Designing a minibinder against a TIGR02647 family protein

The target is a TIGR02647 family protein from Pseudomonadota.

Target sequence: MPYTPDLVHELNTLIRFDLETSQHGIKVHKTADPEVIAAVSRLHAKGLLTQVDGGYLTGLGRDAAEAAQALLTILTSSSTATATS

Starting binder sequence: SNPFAGLSEKELKEIAKKIFKKLGEKGTLELIKEIAAAIPEDRGFIYIISSPEDAINVLADLIKRAPESKARLVREILAQ

Predicted complex (target, then binder):
């Protein structure tokens, strides 16, 4: 199953960034859900975030976040769901 | 001179729960952003909040570390 639960958590984290502005980072509090903390840590280890608890998207991280949002839009589009196009 | 700085984790969490009840989820998230912007370590970052309990825990931590002006805002919200 290529979209494992761990990868899904990472994708869900990436789409939380507001890509219309690049001037803020994100932070995960130590009391957050463990799966969210772990997903952010894995994204950092992959070079997509600047800090283990979040920080900023790297260049690669922004590319990944843009791709994740585009895919989500396509998969959840009602024109795609109706298949009329 | 933050009067909340000496409170226990439990007391701060109870205060945060009261604020959540008064402001709702959206208002609580806005308050979190406002207080975090006034704390040097947190300025420039937005917390990932995935549940009401997460919001309450983050707010409790921020209230403890808030500068005096934001602590005064918190007291005003609690008053009404």
């Amino acid at each position: 199953m290529p979209y494992t639960p761990d990868l899904v958590h990472e994708l869900n984290t990436l789409i939380r960034f507001d890509l219309e502005t690049s001037q803020h980072g994100i932070k995960v509090h130590k009391t957050a859900d463990p799966e969210v903390i772990a997903a952010v840590s894995r994204l950092h280890a992959k070079g997509l975030l600047t800090q283990v608890d979040g920080g900023y998207l790297t260049g690669l991280g922004r590319d990944a976040a843009e791709a994740a949002q585009a895919l989500l839009t396509i998969l959840t589009s009602s024109s795609t769901a109706t298949a009329t196009s | 001179s933050n009067p909340f700085a000496g409170l226990s984790e439990k007391e701060l969490k109870e205060i945060a729960k009261k604020i959540f009840k008064k402001l709702g989820e959206k208002g609580t998230l806005e308050l979190i952003k406002e207080i975090a912007a006034a704390i040097p370590e947190d300025r420039g970052f937005i917390y990932i909040i995935s549940s009401p309990e997460d919001a309450i825990n983050v707010l409790a931590d921020l209230i403890k570390r808030a500068p005096e002006s934001k602590a005064r805002l918190v007291r005003e919200i609690l008053a009404q």

All structures and binding outcomes here come from computed models of the complex, not from measurements.

The first mutant is G6N/F45L/I46Q. On the binder's strand, F45 rests against target G25, I26, K27, G55 and Y56, while I46 touches target H24 and pairs its backbone with G25 and K27. Binder G6, in a loop, has no lasting contact. How do these replacements affect the bound state?

Result: It is predicted to be stabilised, and this mutant becomes the template, the design on which further replacements are made. L45 and Q46 keep the same partners, N6 stays unengaged, and binder E41 and I49 lose backbone hydrogen bonds. Binder R65 approaches the like-charged target K27. These changes do not explain the gain, and no single replacement can be credited.

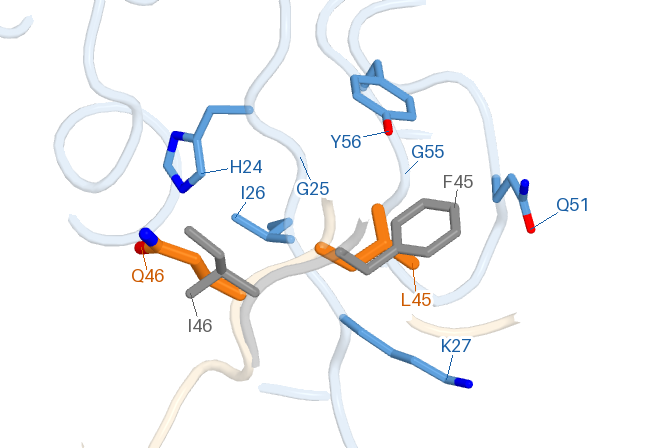
F45L/I46Q beside target H24 to K27 and Y56, with old side chains gray, new ones orange and target residues blue. These views use one predicted model apiece and draw its polar contacts as dashes; only those that persist from model to model count as bonds in the text.

In the binder's third helix, N57 touches target T31 and D61 touches target H29. Does N57L/D61N bind less well than the template?

Result: Yes, far less well in the prediction, so the template stays. No reliable binding arrangement emerges. Losing a polar amide, a negative charge or both may suit these polar partners poorly.

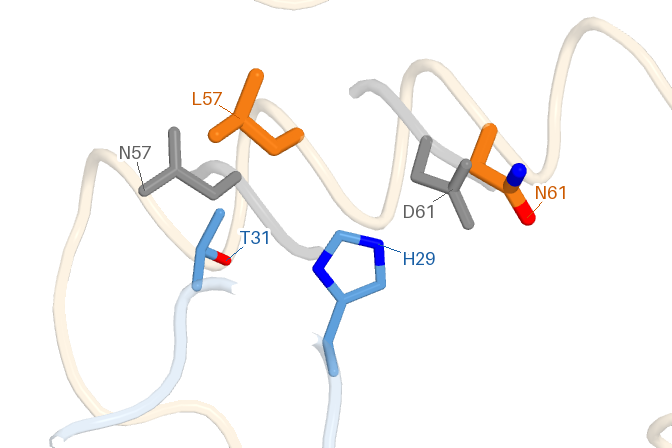
N57L/D61N with target H29 and T31.

Binder L29 and E76, in the second and fourth helices, make no regular contact with the target. Does L29Q/E76S help or hurt?

Result: It helps predicted binding and becomes the template. Neither new residue engages the target, so the contacts offer no explanation.

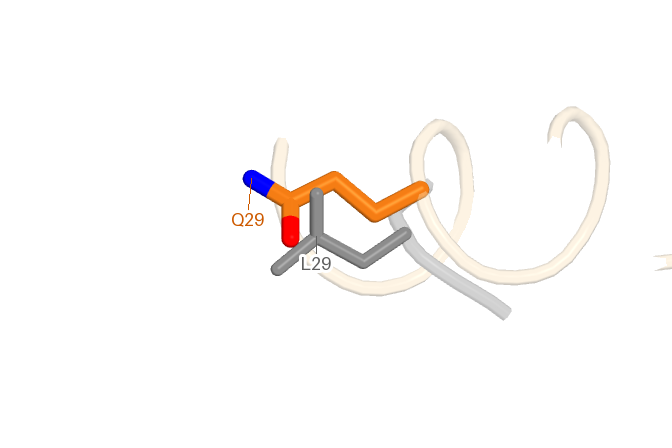
L29Q, with no target residue near enough to draw.

Binder Q46 touches target H24 and pairs with the target strand. Binder S50, in a loop, meets target A32 and hydrogen-bonds to the backbone of D33, while V58, in the binder's third helix, leans on target H29. What does Q46M/S50A/V58L do to the bound state?

Result: The modelled complex is greatly destabilised, with no dependable placement, and the template stands. Removing the serine hydroxyl or enlarging the valine could be responsible, though methionine may also contribute.

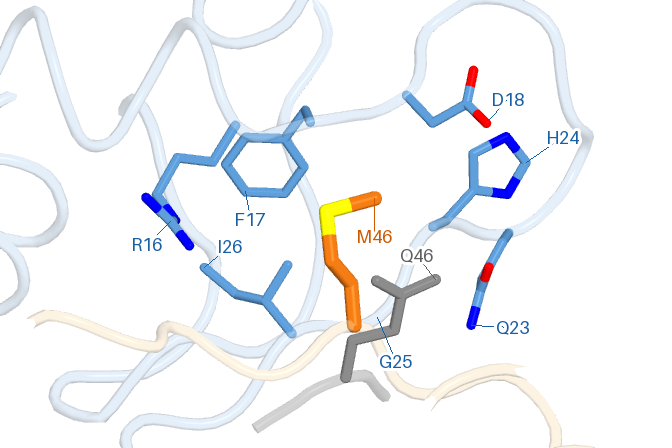
Q46M near target R16, H24, G25 and I26.

On the binder's strand, Y47 lies against target K27 and H29. Next to it, I48 touches target R16 and I26 and pairs with the K27 backbone, while binder N57 meets target T31. Is Y47K/I48W/N57I a weaker binder than the template?

Result: Yes, it is predicted to be much weaker and is dropped. Its position is uncertain, but lysine may repel target K27, and tryptophan may be too bulky.

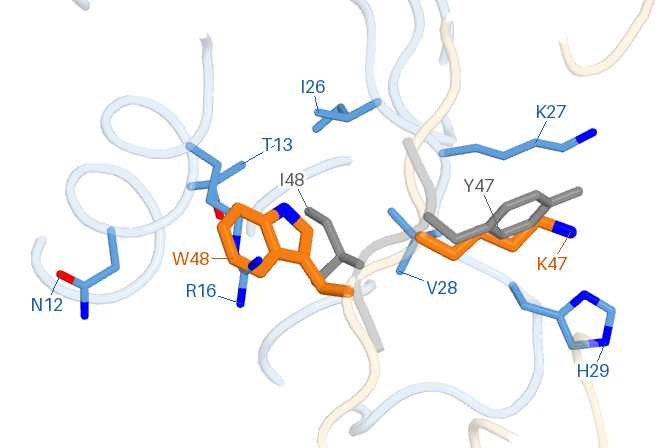
Y47K and I48W laid onto the earlier pose, near target R16, I26, K27 and H29.

V58A alone trims the binder valine that rests on target H29. Does this help or hurt?

Result: It hurts predicted binding badly, leaving no trustworthy pose, and valine stays. Alanine is probably too short to cover the histidine ring.

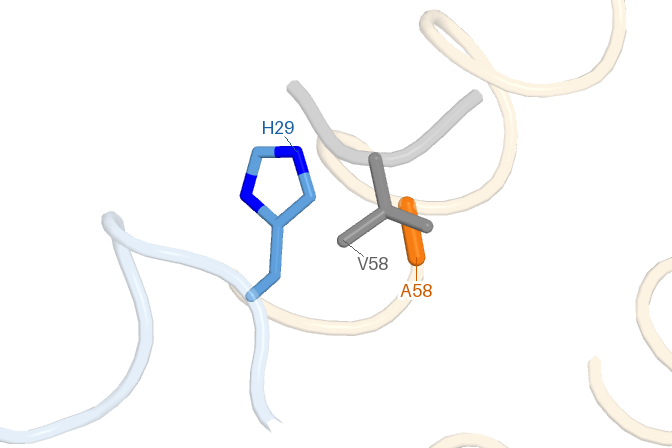
V58A beside target H29.

Binder R43, in a loop, grazes target Y56, L45 covers target G25 to K27 and Y56, and P52, in the binder's third helix, has no regular partner. How does the bound state respond to R43P/L45K/P52D?

Result: It is computed to be much less stable, and the template is kept. The binder cannot be placed with confidence. Adding one proline and removing another may distort the backbone, while lysine brings charge to a packing site.

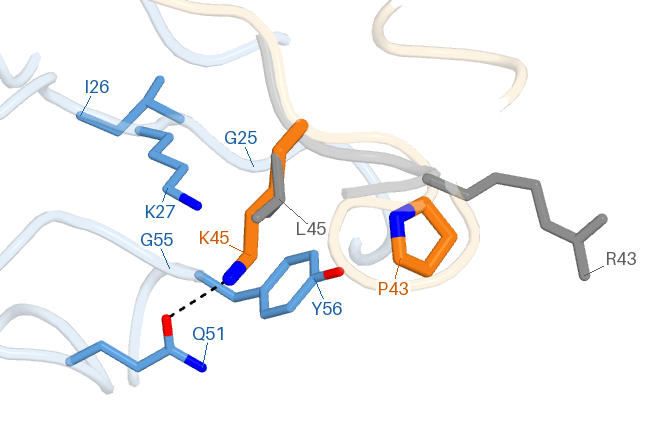
R43P and L45K near target G25, I26, K27 and Y56.

I19V/L45K changes that same strand leucine along with binder I19, a first-helix residue without target partners. Does it bind less well than the template?

Result: Yes, predicted binding is weaker, and it is set aside. K45 hydrogen-bonds to target Q51 but leaves K27, and binder Q46 loses target H24. V19 makes no steady contact. The new bond may not repay the lost packing.

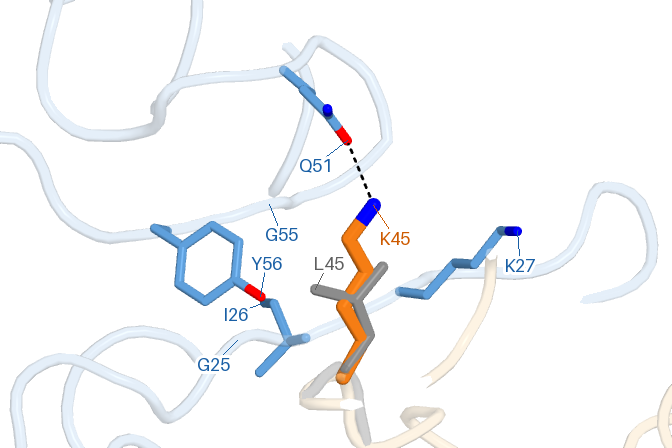
L45K with target K27, Q51 and Y56.

D54, in the binder's third helix, hydrogen-bonds to target T31 and the backbone of A32, whereas binder loop residue E41 now has no lasting contact. Is E41Y/D54A a help or a hindrance?

Result: A major hindrance in the model, with no settled arrangement, so the template remains. Alanine cannot accept the aspartate's hydrogen bonds, a plausible cause, although this pair does not isolate it.

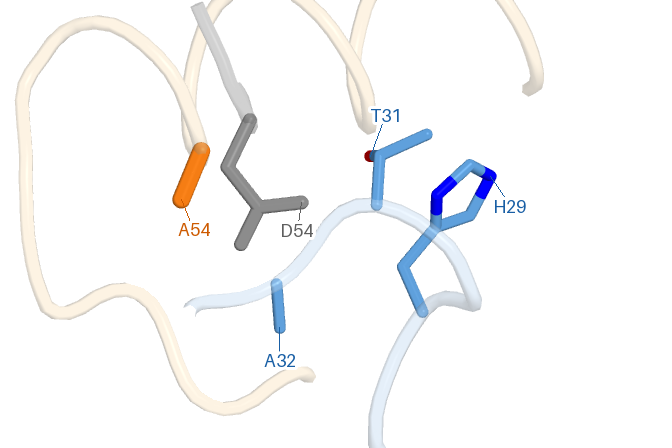
D54A with target H29, T31 and A32.

Binder A55, in the third helix, has no steady partner on the target. How would you characterise the impact of A55M on the bound state?

Result: It is predicted to be greatly stabilised, and this mutant becomes the template. M55 has no steady target contact either, so direct contacts cannot explain the gain. Perhaps the longer nonpolar side chain fills space within the binder and steadies its binding face.

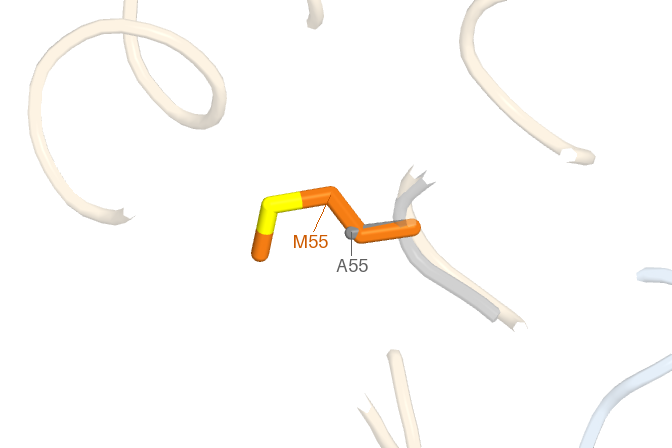
A55M, with no target residue close enough to show.

Binder D54 holds target T31 and A32, and V58, a helical turn later, meets target H29. Does D54P/V58S weaken binding?

Result: Yes, severely by prediction, and it is discarded. No convincing pose is found. Proline removes the carboxylate and may disturb the helix, while serine offers little nonpolar surface.

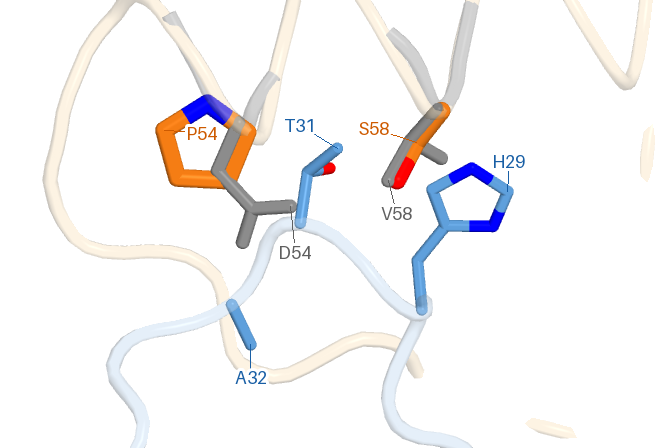
D54P/V58S laid onto the earlier pose, beside target H29, T31 and A32.

Binder L45 sits against target G25, I26, K27 and Y56. Does L45H help or hurt?

Result: It hurts computed binding greatly, so leucine stays. Histidine touches the same residues, binder E41 regains a backbone hydrogen bond to target K27, and binder R65 moves away from that lysine. The contacts do not explain the loss, but a polar ring may suit this largely nonpolar patch less well.

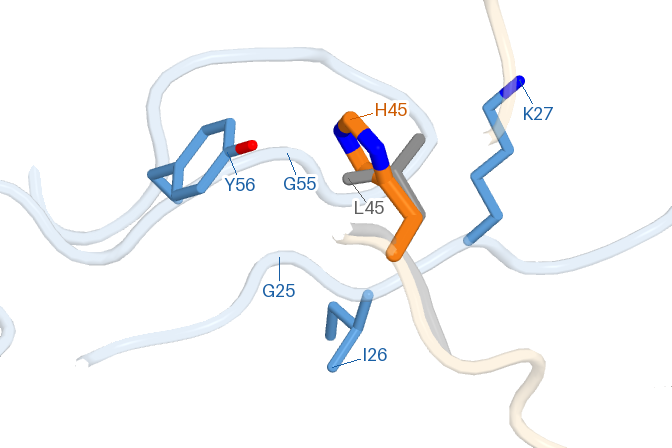
L45H against target G25, I26, K27 and Y56.

In the present template, binder Q46 contributes only backbone hydrogen bonds, to target G25 and K27. What effect does Q46H have on the bound state?

Result: It is destabilised in the prediction, and glutamine is retained. H46 keeps the backbone pairing and adds packing and a hydrogen bond with target H24. The decline has no evident cause in these contacts, a reminder that added interactions need not improve a design.

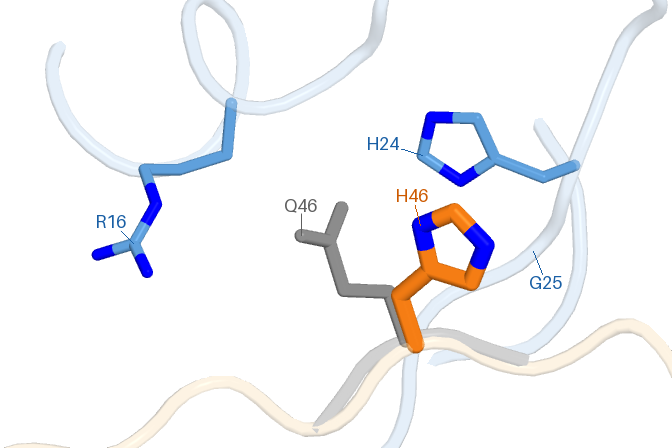
Q46H near target R16, H24 and G25.

L45Y/D54L alters both the binder leucine beside target I26 and Y56 and the aspartate bonded to target T31 and A32. Does it bind less well than the template?

Result: Yes, it is expected to bind far less well and is not kept. Y45 adds contact with target G55 and a hydrogen bond to Q51, and binder E41, N57 and D61 gain hydrogen bonds too. However, L54 merely touches target A32, and binder S50 releases target A32 and D33. Losing hold of that loop probably outweighs the additions.

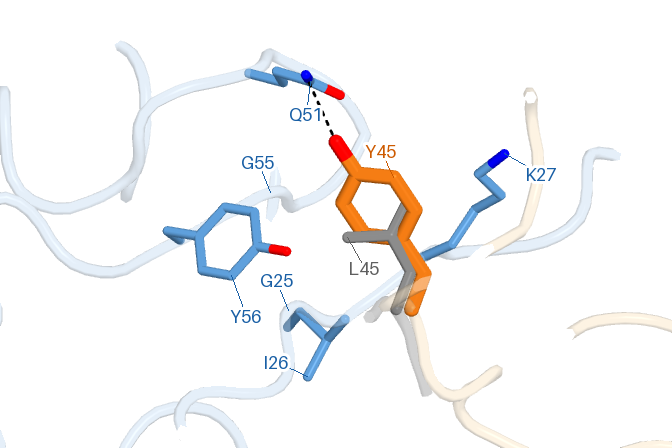
L45Y with target I26, Q51, G55 and Y56.

V58H puts a histidine where the binder's valine meets target H29. Is that helpful or harmful?

Result: Very harmful to predicted binding, and the template is unchanged. The binder finds no clear seat, perhaps because the larger, polar ring fits poorly where valine sits.

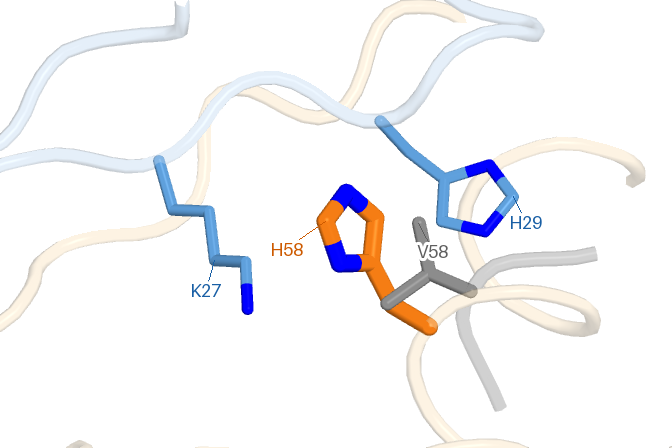
V58H near target K27 and H29.

Binder D42, in the loop before the strand, forms a salt bridge with target K27. How does D42P affect the bound state?

Result: The model has it strongly destabilised, so aspartate stays. P42 has no lasting contact, binder L45 loses target Y56, and binder R65 leaves target K27. Both the missing charge pair and a loop reshaped by proline may contribute.

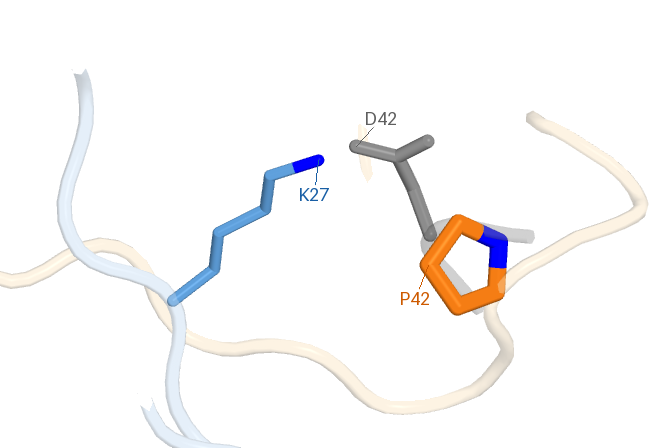
D42P beside target K27.

Binder G44, just before the strand, pairs its backbone with target G25, and binder Y47 rests on target K27. Is G44S/Y47D a poorer binder than the template?

Result: Yes, far poorer in the prediction, with no reliable placement, and it is left behind. Serine may resist a backbone shape that glycine allows, and aspartate, despite complementing lysine's charge, lacks tyrosine's broad packing surface.

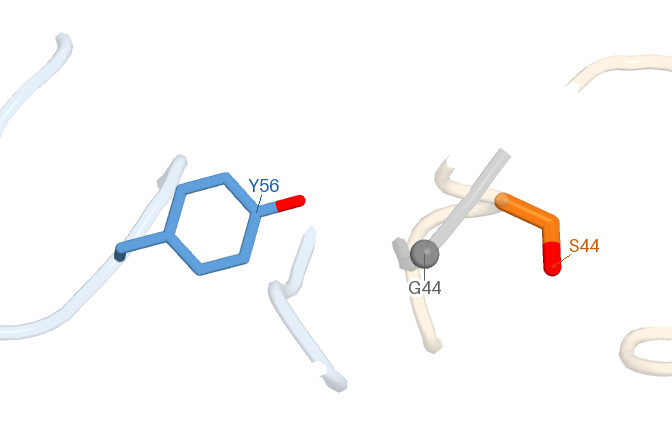
G44S near target Y56.

D54A now comes alone, at the binder aspartate that hydrogen-bonds to target T31 and A32. Does it help or hurt?

Result: It hurts modelled binding severely, and the template holds. The binder adopts a different pose, with A54 only brushing target Q23 and H24. This suggests that the aspartate's bonds help set the binder's orientation.

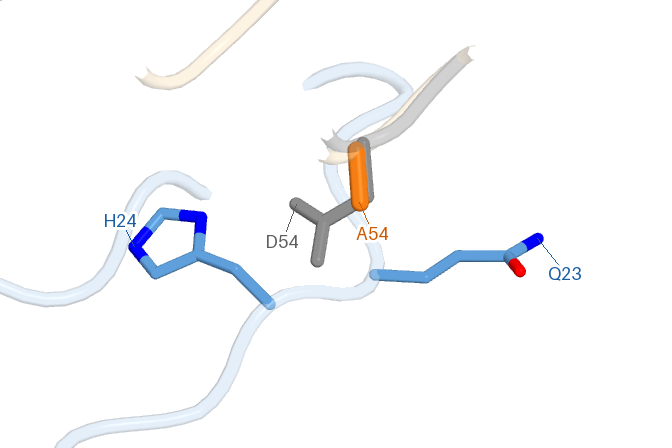
D54A near target Q23 and H24, with the old binder laid onto the new pose.

V58M lengthens the binder side chain lying against target H29. What happens to the bound state?

Result: It is predicted to be greatly destabilised, without a well-defined pose, and valine is kept. Since alanine, histidine and methionine each fare badly alone, the site seems to need valine's compact, branched shape as well as its nonpolar character.

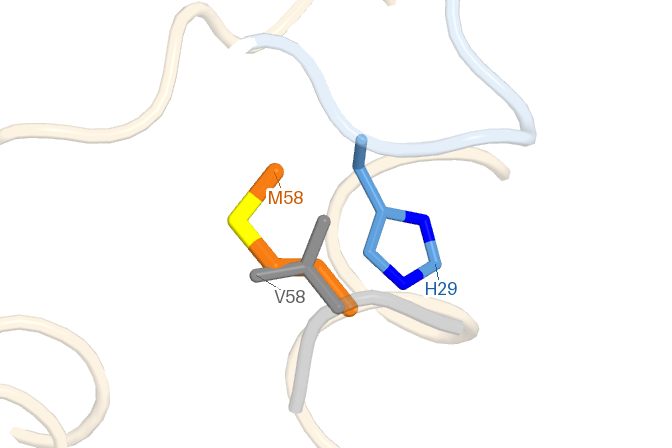
V58M beside target H29.

The best design overall carries G6N/L29Q/F45L/I46Q/A55M/E76S. It is predicted to bind far better than the starting design, and its interface is modelled with confidence.

Final sequence: SNPFANLSEKELKEIAKKIFKKLGEKGTQELIKEIAAAIPEDRGLQYIISSPEDMINVLADLIKRAPESKARLVRSILAQ

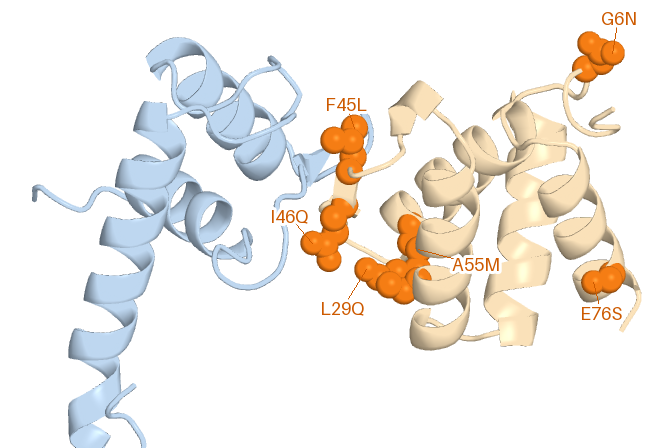
The final complex, with the target pale blue, the binder pale orange and side chains that differ from the start as orange spheres.

What, then, does this target want? The predictions favor a binder whose backbone at G44, Q46 and I48 pairs with target G25 and K27. Along that stretch they favor leucine at 45 against target I26 and Y56, and they retain aromatic Y47 against target K27 and nonpolar I48 against target R16, I26 and V28, though these last two are only changed alongside other residues. An acidic residue at binder 42 complements target K27.

At the target loop from H29 to D33, the predictions favor aspartate at binder 54 for hydrogen bonds and valine at 58 for packing, with less direct support for polar S50, N57 and D61. They also favor methionine at binder 55, even without a target contact. They argue against histidine or lysine at 45, histidine at 46, proline at 42, removing the carboxylate at 54 and resizing the side chain at 58.